# Editing a nanobody against a staphylococcal DUF1798 protein

The target was a DUF1798 domain-containing protein from Staphylococcus.

Target sequence: MTERPFQQLLADISEVESRYIAAREGQQYDFNNDIVPFVGQIDAHLTQTEQATQQFIAQRERIETLLKTLSVSCHDARTSKKQFYDQLKTIKHDIMTIMQ

Starting nanobody, numbered sequentially rather than by an antibody scheme: QVQLVESGGGLVQAGGSLRLSCAASRSDLSIGWMGWYRQAPGKQRELVADITSGGITDYADSVKGRFTIARDNAKNTAYLQMNSLKPEDTAVYYCNALGISGTPELLWGQGTQVTVSS

Predicted complex (target, then binder):
Amino acid sequence: MTERPFQQLLADISEVESRYIAAREGQQYDFNNDIVPFVGQIDAHLTQTEQATQQFIAQRERIETLLKTLSVSCHDARTSKKQFYDQLKTIKHDIMTIMQ
Amino acid sequence: QVQLVESGGGLVQAGGSLRLSCAASRSDLSIGWMGWYRQAPGKQRELVADITSGGITDYADSVKGRFTIARDNAKNTAYLQMNSLKPEDTAVYYCNALGISGTPELLWGQGTQVTVSS
Repeated sequence: MTERPFQQLLADISEVESRYIAAREGQQYDFNNDIVPFVGQIDAHLTQTEQATQQFIAQRERIETLLKTLSVSCHDARTSKKQFYDQLKTIKHDIMTIMQ
Repeated sequence: QVQLVESGGGLVQAGGSLRLSCAASRSDLSIGWMGWYRQAPGKQRELVADITSGGITDYADSVKGRFTIARDNAKNTAYLQMNSLKPEDTAVYYCNALGISGTPELLWGQGTQVTVSS
């Protein structure tokens, strides 16, 4: 199993955090020019992990569900900080479990 | 090539303290999260603590309240303060970081032995 698609997802959660921090500091995001392309990029990276392993189907599904959610909600300063970081930690843990 | 340079391990009696350091070999690089995993003989590697570039920490339950992670983003360096050490903290501690300046790369340090004697 190659680690590169999962290393890309780890970089994605760093970018998700960066966008959330900026949103909370007042950054405004344009739906068509900023949000849609980012969500599309995340979807493409998730697709690259679909063939990674049968052993970790549940973790992969949770990563997909949560990361798709956060790829949108990170652009909204009103997203709960606690919920955002709890979900981000879950995604990281699942990725690291798969890569172990 | 980016490398993680670790220091600070050693032998200590129970109740003692140690401070681990981990620096990326270049300070001009973008590093996502940084942290430590540990592995004791016969056990799987487990998360100890990590910290995001935004300063958000995560700790294993077994170390909460005793260990503190911090980072200096200007130096791309993380620190793990380990207080109230117990014999069950004995392990090799591996620094871990995500390099994101180019193609994402998950980086591991060489490992630092921590031994806590009773």

All structures and outcomes described here were predicted by a model, and none was measured experimentally.

## Step 1: P104I

The CDR3 edit P104I was predicted to weaken binding, so the starting design remained the incumbent. Proline had rested against target Q7, Q8 and A11, and isoleucine reached the same residues. Nearby, however, binder L106 lost its backbone hydrogen bond to target Q7. The proline ring may have been holding the loop in a shape that suited this helix.

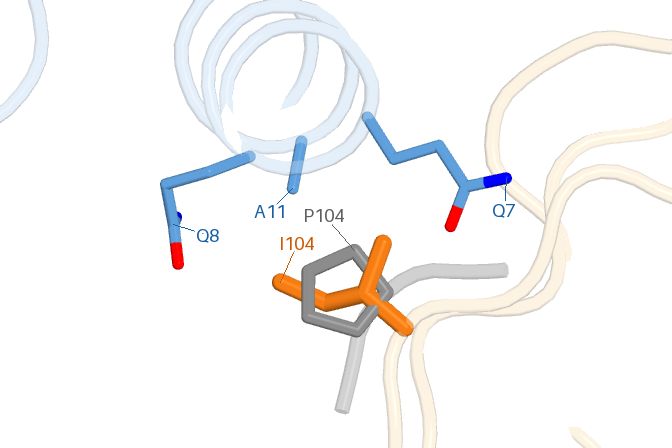
P104I beside target Q7, Q8 and A11, with the old side chain gray, the new one orange and target residues blue. Dashes in these pictures mark polar contacts in a single prediction; some don't hold up in repeat predictions, and the text doesn't count them.

## Step 2: D58N

D58N, in CDR2, was predicted to be neutral and was not kept. Asparagine lay against target K89 just as aspartate had. The two side chains are nearly the same size, which suggested that the negative charge was contributing little in this design.

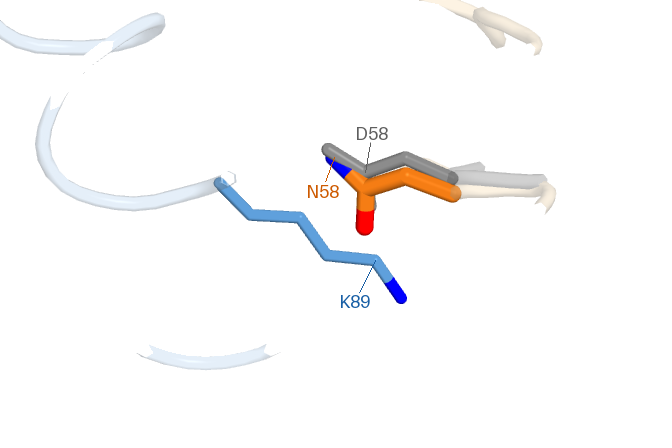
D58N next to target K89.

## Step 3: P104Q

With P104Q in CDR3, the modelled interaction got weaker and the incumbent stayed. Glutamine hydrogen-bonded to target Q8 but gave up proline's contacts with Q7 and A11. Binder I100 also left target A11, the backbone bond from binder L106 to target Q7 disappeared, and binder W33 traded target M96 for I13 and L88. The new polar contact apparently could not pay for a loop that sat less snugly.

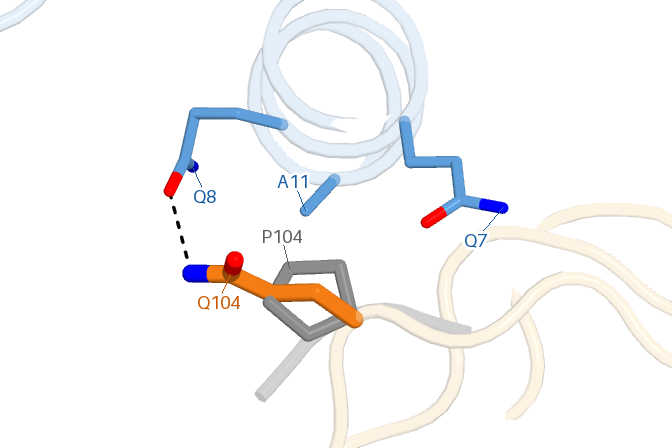
P104Q with target Q7, Q8 and A11.

## Step 4: D50Y

D50Y, in CDR2, gave a much poorer predicted binder and was discarded. The aspartate had formed a salt bridge with target K92, whereas tyrosine could only lean on that lysine. Binder D58 picked up a salt bridge to target K89 without rescuing the design, so charge pairing at K92 in particular seemed to matter.

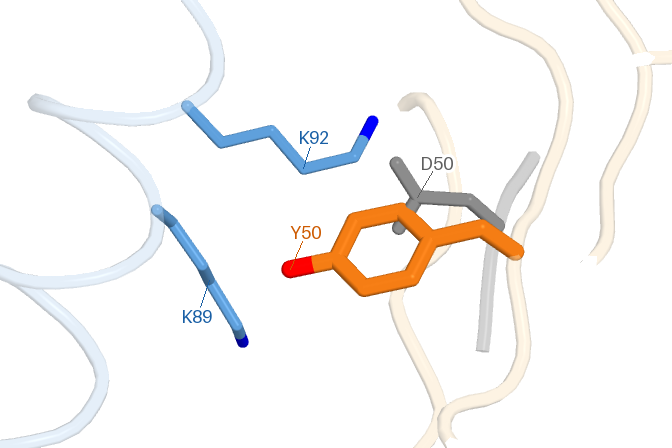
D50Y near target K89 and K92.

## Step 5: G32A and L98D

Together, G32A in CDR1 and L98D in CDR3 were predicted to be strongly deleterious, and neither was retained. In the incumbent, binder G32 only grazed target S14, while binder L98 covered target L10 and A11. The variant could not be placed reliably, leaving its contacts unknown. Burying a carboxylate against that nonpolar patch would plausibly be costly, but the alanine could also have contributed.

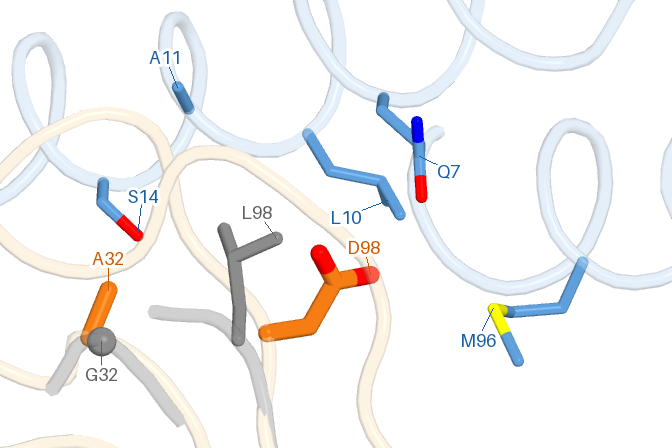
L98D and G32A laid onto the incumbent's pose, with target Q7, L10, A11, S14 and M96.

## Step 6: G32N and D50Y

A variant carrying G32N in CDR1 and D50Y in CDR2 was predicted to bind far more weakly and was dropped. No dependable binding arrangement emerged. Tyrosine removed the charge that had paired with target K92, an edit already very damaging alone. Little could therefore be learned about putting asparagine in place of the glycine near target S14.

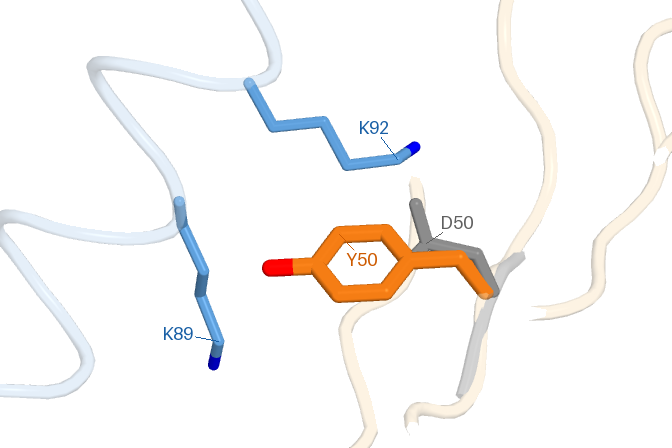
D50Y superimposed on the incumbent's pose, beside target K89 and K92.

## Step 7: G54E and D58E

The CDR2 edits G54E and D58E were predicted to weaken binding, leaving the incumbent in place. Binder E54 settled against target E17 and I21, which glycine had hardly reached. Binder E58 stayed on target K89 and added a hydrogen bond to H93, but binder T57 lost its backbone bond to K89. That loss, or an acid placed beside target E17, may have outweighed the added contacts; the edits were not tested separately.

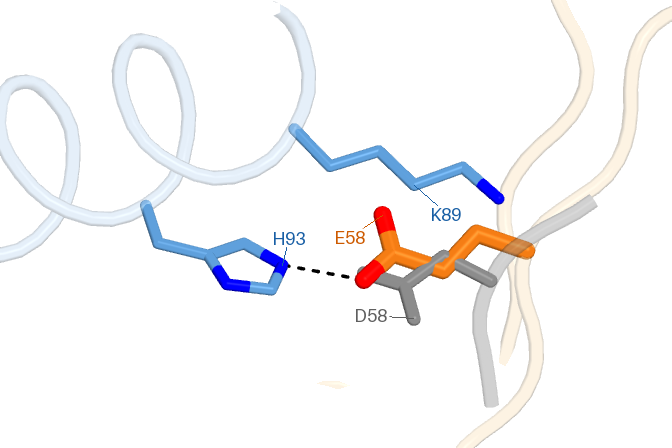
D58E with target K89 and H93.

## Step 8: D58K

After D58K in CDR2, the modelled interaction got much weaker, and the edit was rejected. Lysine still touched target K89, so the contacts alone did not explain the drop. Repulsion between the lysines was a likely cause, and would fit a position that had tolerated neutral asparagine.

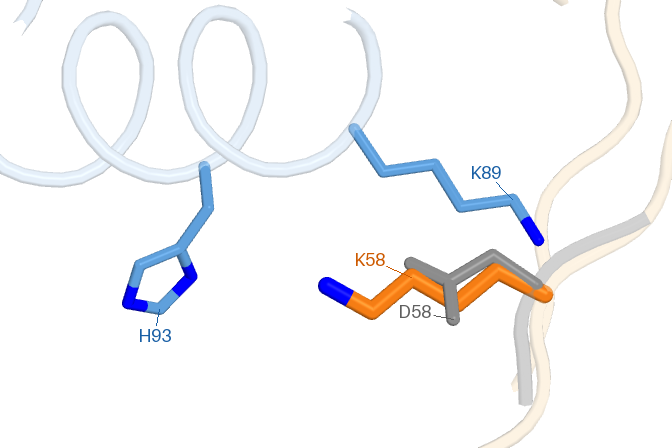
D58K alongside target K89 and H93.

## Step 9: L29F and L98F

Combining L29F in CDR1 with L98F in CDR3 produced a poorer predicted binder than the incumbent. Binder residue 29 made no lasting contact with the target in either form. F98 kept leucine's contacts with target L10 and A11, but binder W33, I100 and P104 came away from target M96, A11 and Q7, respectively. The larger ring may have crowded its neighbours, although an indirect effect of F29 could not be excluded.

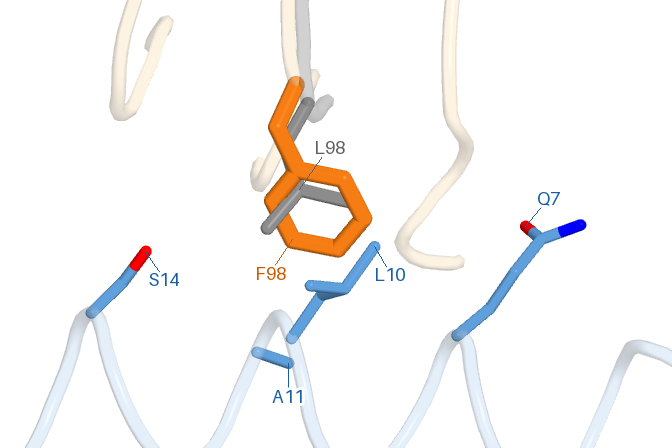
L98F among target Q7, L10, A11 and S14.

## Step 10: T52H and L106Y

T52H in CDR2 and L106Y in CDR3 were predicted to weaken binding sharply, and both were set aside. Histidine lost threonine's hydrogen bond to target E17, bonding instead to the backbone of target S14 while touching E17 and S18. Binder Y106 preserved the contacts leucine had made.

Elsewhere, binder W33 left target M96, and target K89 lost its bond to the binder T57 backbone while gaining a salt bridge with binder D58. The rearrangement around CDR2 made histidine the likelier cause, though neither edit was isolated.

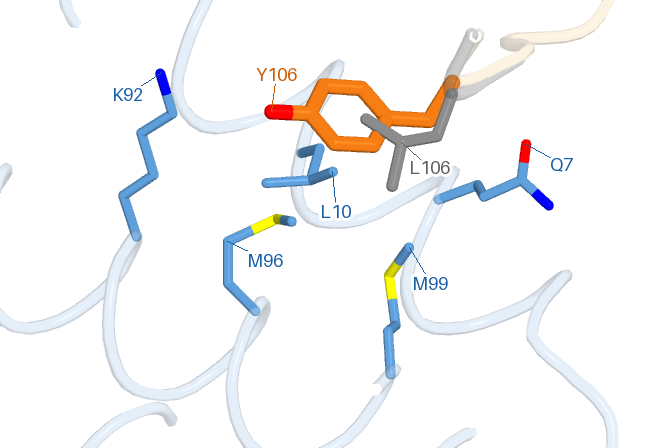
L106Y with target Q7, L10, K92, M96 and M99.

## Step 11: D50Y and L98Y

With D50Y in CDR2 and L98Y in CDR3, the nanobody was predicted to bind much more weakly, so the incumbent stood. The whole pose changed. Binder Y50 lay against target F31, while binder Y98 contacted target V39, D43, K68 and V72 and hydrogen-bonded to D43. These contacts probably reflected a poor fit at the original site, once the salt bridge to target K92 was gone and a bulkier residue faced L10 and A11.

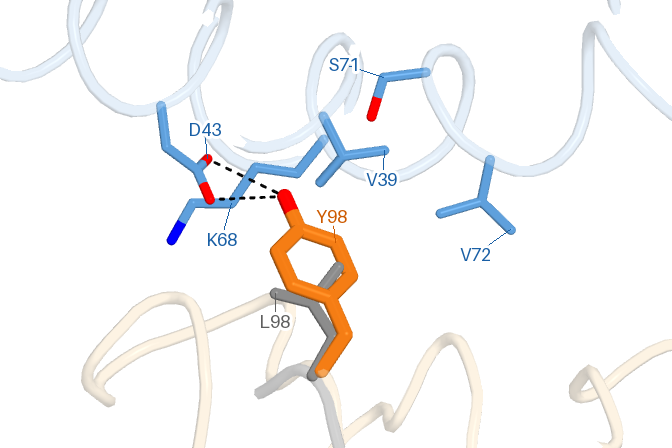
L98Y with target V39, D43, K68, S71 and V72, the old binder laid onto the new pose.

## Step 12: W33H and D50L

The pairing of W33H in CDR1 and D50L in CDR2 was predicted to be severely deleterious and went no further. Tryptophan had spanned target L10, K92 and M96, and aspartate had paired with that same lysine. The variant's placement was too uncertain to interpret. Shrinking the aromatic surface and removing the charge together presumably undermined the centre of the interface.

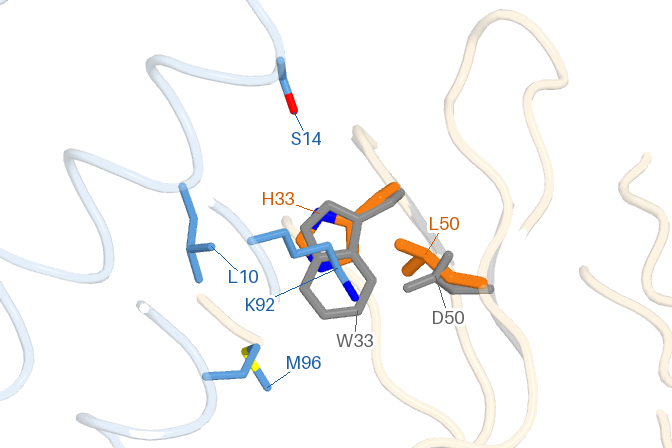
W33H and D50L overlaid on the incumbent's pose, with target L10, S14, K92 and M96.

## Step 13: N96F

N96F, at the base of CDR3, was predicted to weaken binding and was not adopted. The binder's asparagine had just brushed target M96, and phenylalanine found no consistent partner on the target. Binder D50 gained packing against target K92, while binder L106 lost touch with target M99. The added bulk seemed to disturb its surroundings without filling any useful space.

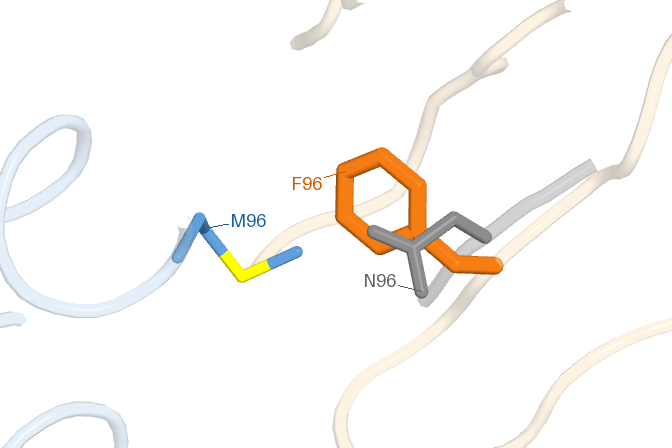
The binder edit N96F near target M96.

## Step 14: P104S

P104S made CDR3 part of a far poorer predicted binder, and proline was retained. Serine touched only target Q8, giving up Q7 and A11. As with glutamine, binder I100 left target A11 and binder L106 lost its backbone bond to target Q7. Binder W33 shifted from target M96 to I13, S14 and L88. Serine supplies neither proline's rigidity nor its nonpolar surface, which may explain the size of the loss.

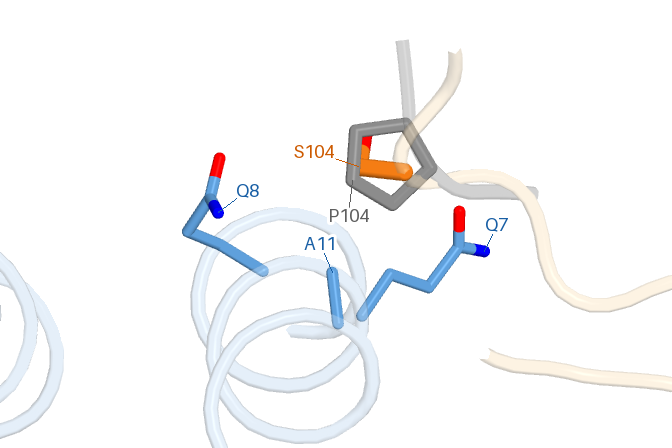
P104S facing target Q7, Q8 and A11.

## Step 15: S53A and I56V

The CDR2 edits S53A and I56V were predicted to strengthen binding, and this variant became the incumbent. Alanine, like serine, only skimmed target E17, and valine kept isoleucine's contact with target Y85. The backbone of binder G54 gained a hydrogen bond to target E17, while binder W33 lost contact with target M96. Trimming the side chains may have let the loop settle against E17, but the credit belonged to the pair.

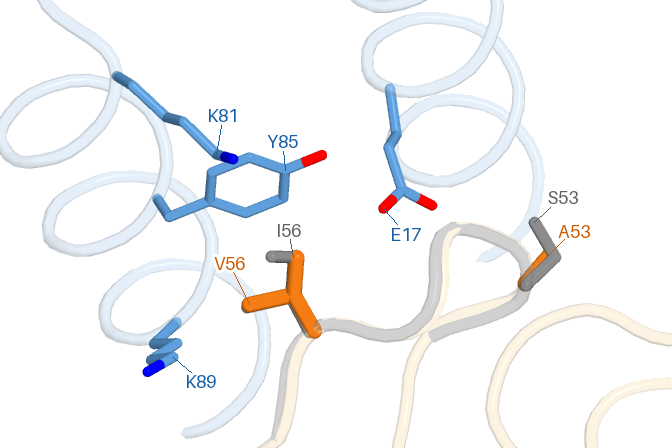
I56V and S53A with target E17, K81, Y85 and K89.

## Step 16: L98V

With L98V added in CDR3, the nanobody was predicted to bind more tightly, and the edit was carried forward. Valine stayed on target L10 but no longer reached A11, and binder P104 lost contact with target Q7. In return, binder framework residue Y37 hydrogen-bonded to target K92, and the binder A53 backbone bonded to target E17. A shorter side chain that was still hydrophobic apparently let other parts of the interface seat better.

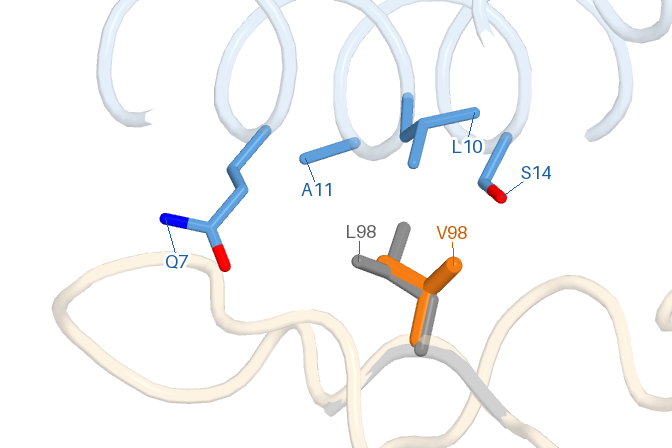
L98V beside target Q7, L10, A11 and S14.

## Step 17: T57P and L106N

On adding T57P in CDR2 and L106N in CDR3, the modelled interaction got stronger, and both entered the incumbent. Proline preserved the backbone hydrogen bond to target K89, as its carbonyl can still accept one. Asparagine kept the backbone bond to target Q7 and the contacts with Q7, L10 and M99, though not M96.

Binder D58 exchanged a hydrogen bond to target H93 for a salt bridge with K89, and binder P104 regained target Q7. Proline may have stiffened CDR2 in a useful shape, but its contribution could not be separated from the asparagine's.

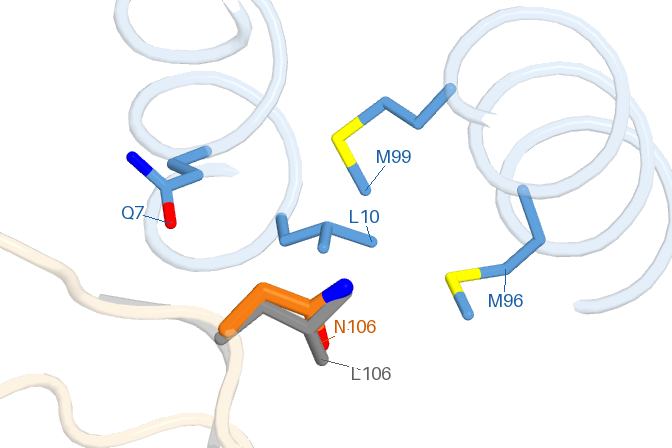
L106N with target Q7, L10, M96 and M99.

## Step 18: V56D and P104V

V56D in CDR2 and P104V in CDR3 were jointly predicted to be highly deleterious, so the incumbent was unchanged. Binder D56 remained against target Y85 and took over the salt bridge to target K89 from binder D58. D58 bonded instead to target H93, which binder L47 now also touched. Binder V104 kept proline's contacts with target Q7, Q8 and A11.

With the salt bridge merely relocated, the contacts did not readily explain so large a drop. A charge against the tyrosine ring and the loss of proline's restraint were both plausible costs.

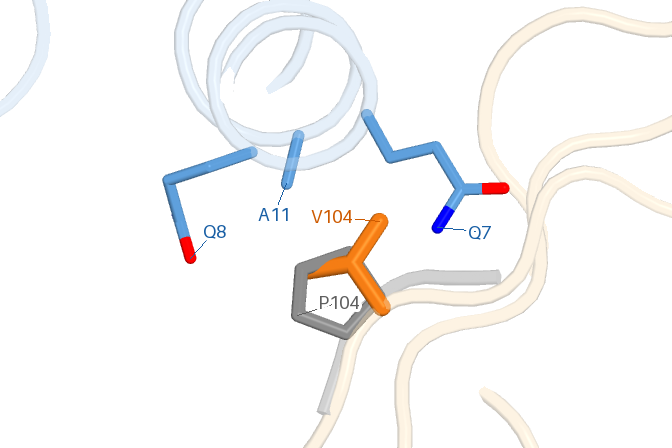
P104V next to target Q7, Q8 and A11.

## The resulting design and the target's preferences

The best design was the one from step 17, carrying S53A, I56V, T57P, L98V and L106N. It was predicted to bind far more tightly than the starting nanobody, and its interface was modelled with confidence.

Final sequence: QVQLVESGGGLVQAGGSLRLSCAASRSDLSIGWMGWYRQAPGKQRELVADITAGGVPDYADSVKGRFTIARDNAKNTAYLQMNSLKPEDTAVYYCNAVGISGTPENLWGQGTQVTVSS

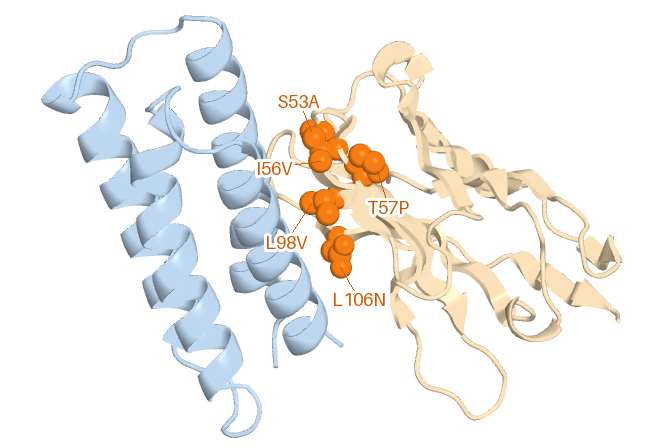
The whole final complex, with the target pale blue, the binder pale orange and the side chains that differ from the start as orange spheres.

On this helical surface, the predictions favored an aspartate at binder position 50 to pair with target K92, supported by a hydrogen bond from binder Y37. Aromatic binder residues supplied the surrounding packing, with W33 against target I13, L88, K89 and K92, and Y37 and W108 against target M96.

In the rest of CDR2, they favored small residues at 52 to 54, where the binder's threonine and the alanine and glycine backbones hydrogen-bonded to target E17. A compact hydrophobic residue at 56 suited target Y85. Target K89 was met by the backbone of binder P57 and by aspartate at 58, where asparagine had been tolerated in the starting design.

In CDR3, the predictions favored valine at 98 against target L10, and proline at 104 against target Q7, Q8 and A11, with binder I100 also covering A11. Position 106 kept its backbone bond to target Q7 and did not need a hydrophobic side chain, at least alongside T57P.

The predictions argued against removing the acid at binder position 50, placing a positive charge at 58, replacing the proline at 104 or putting phenylalanine at 96. Aromatic or acidic residues at 98 and an acid at 56 also looked worth avoiding, though that evidence came only from paired edits.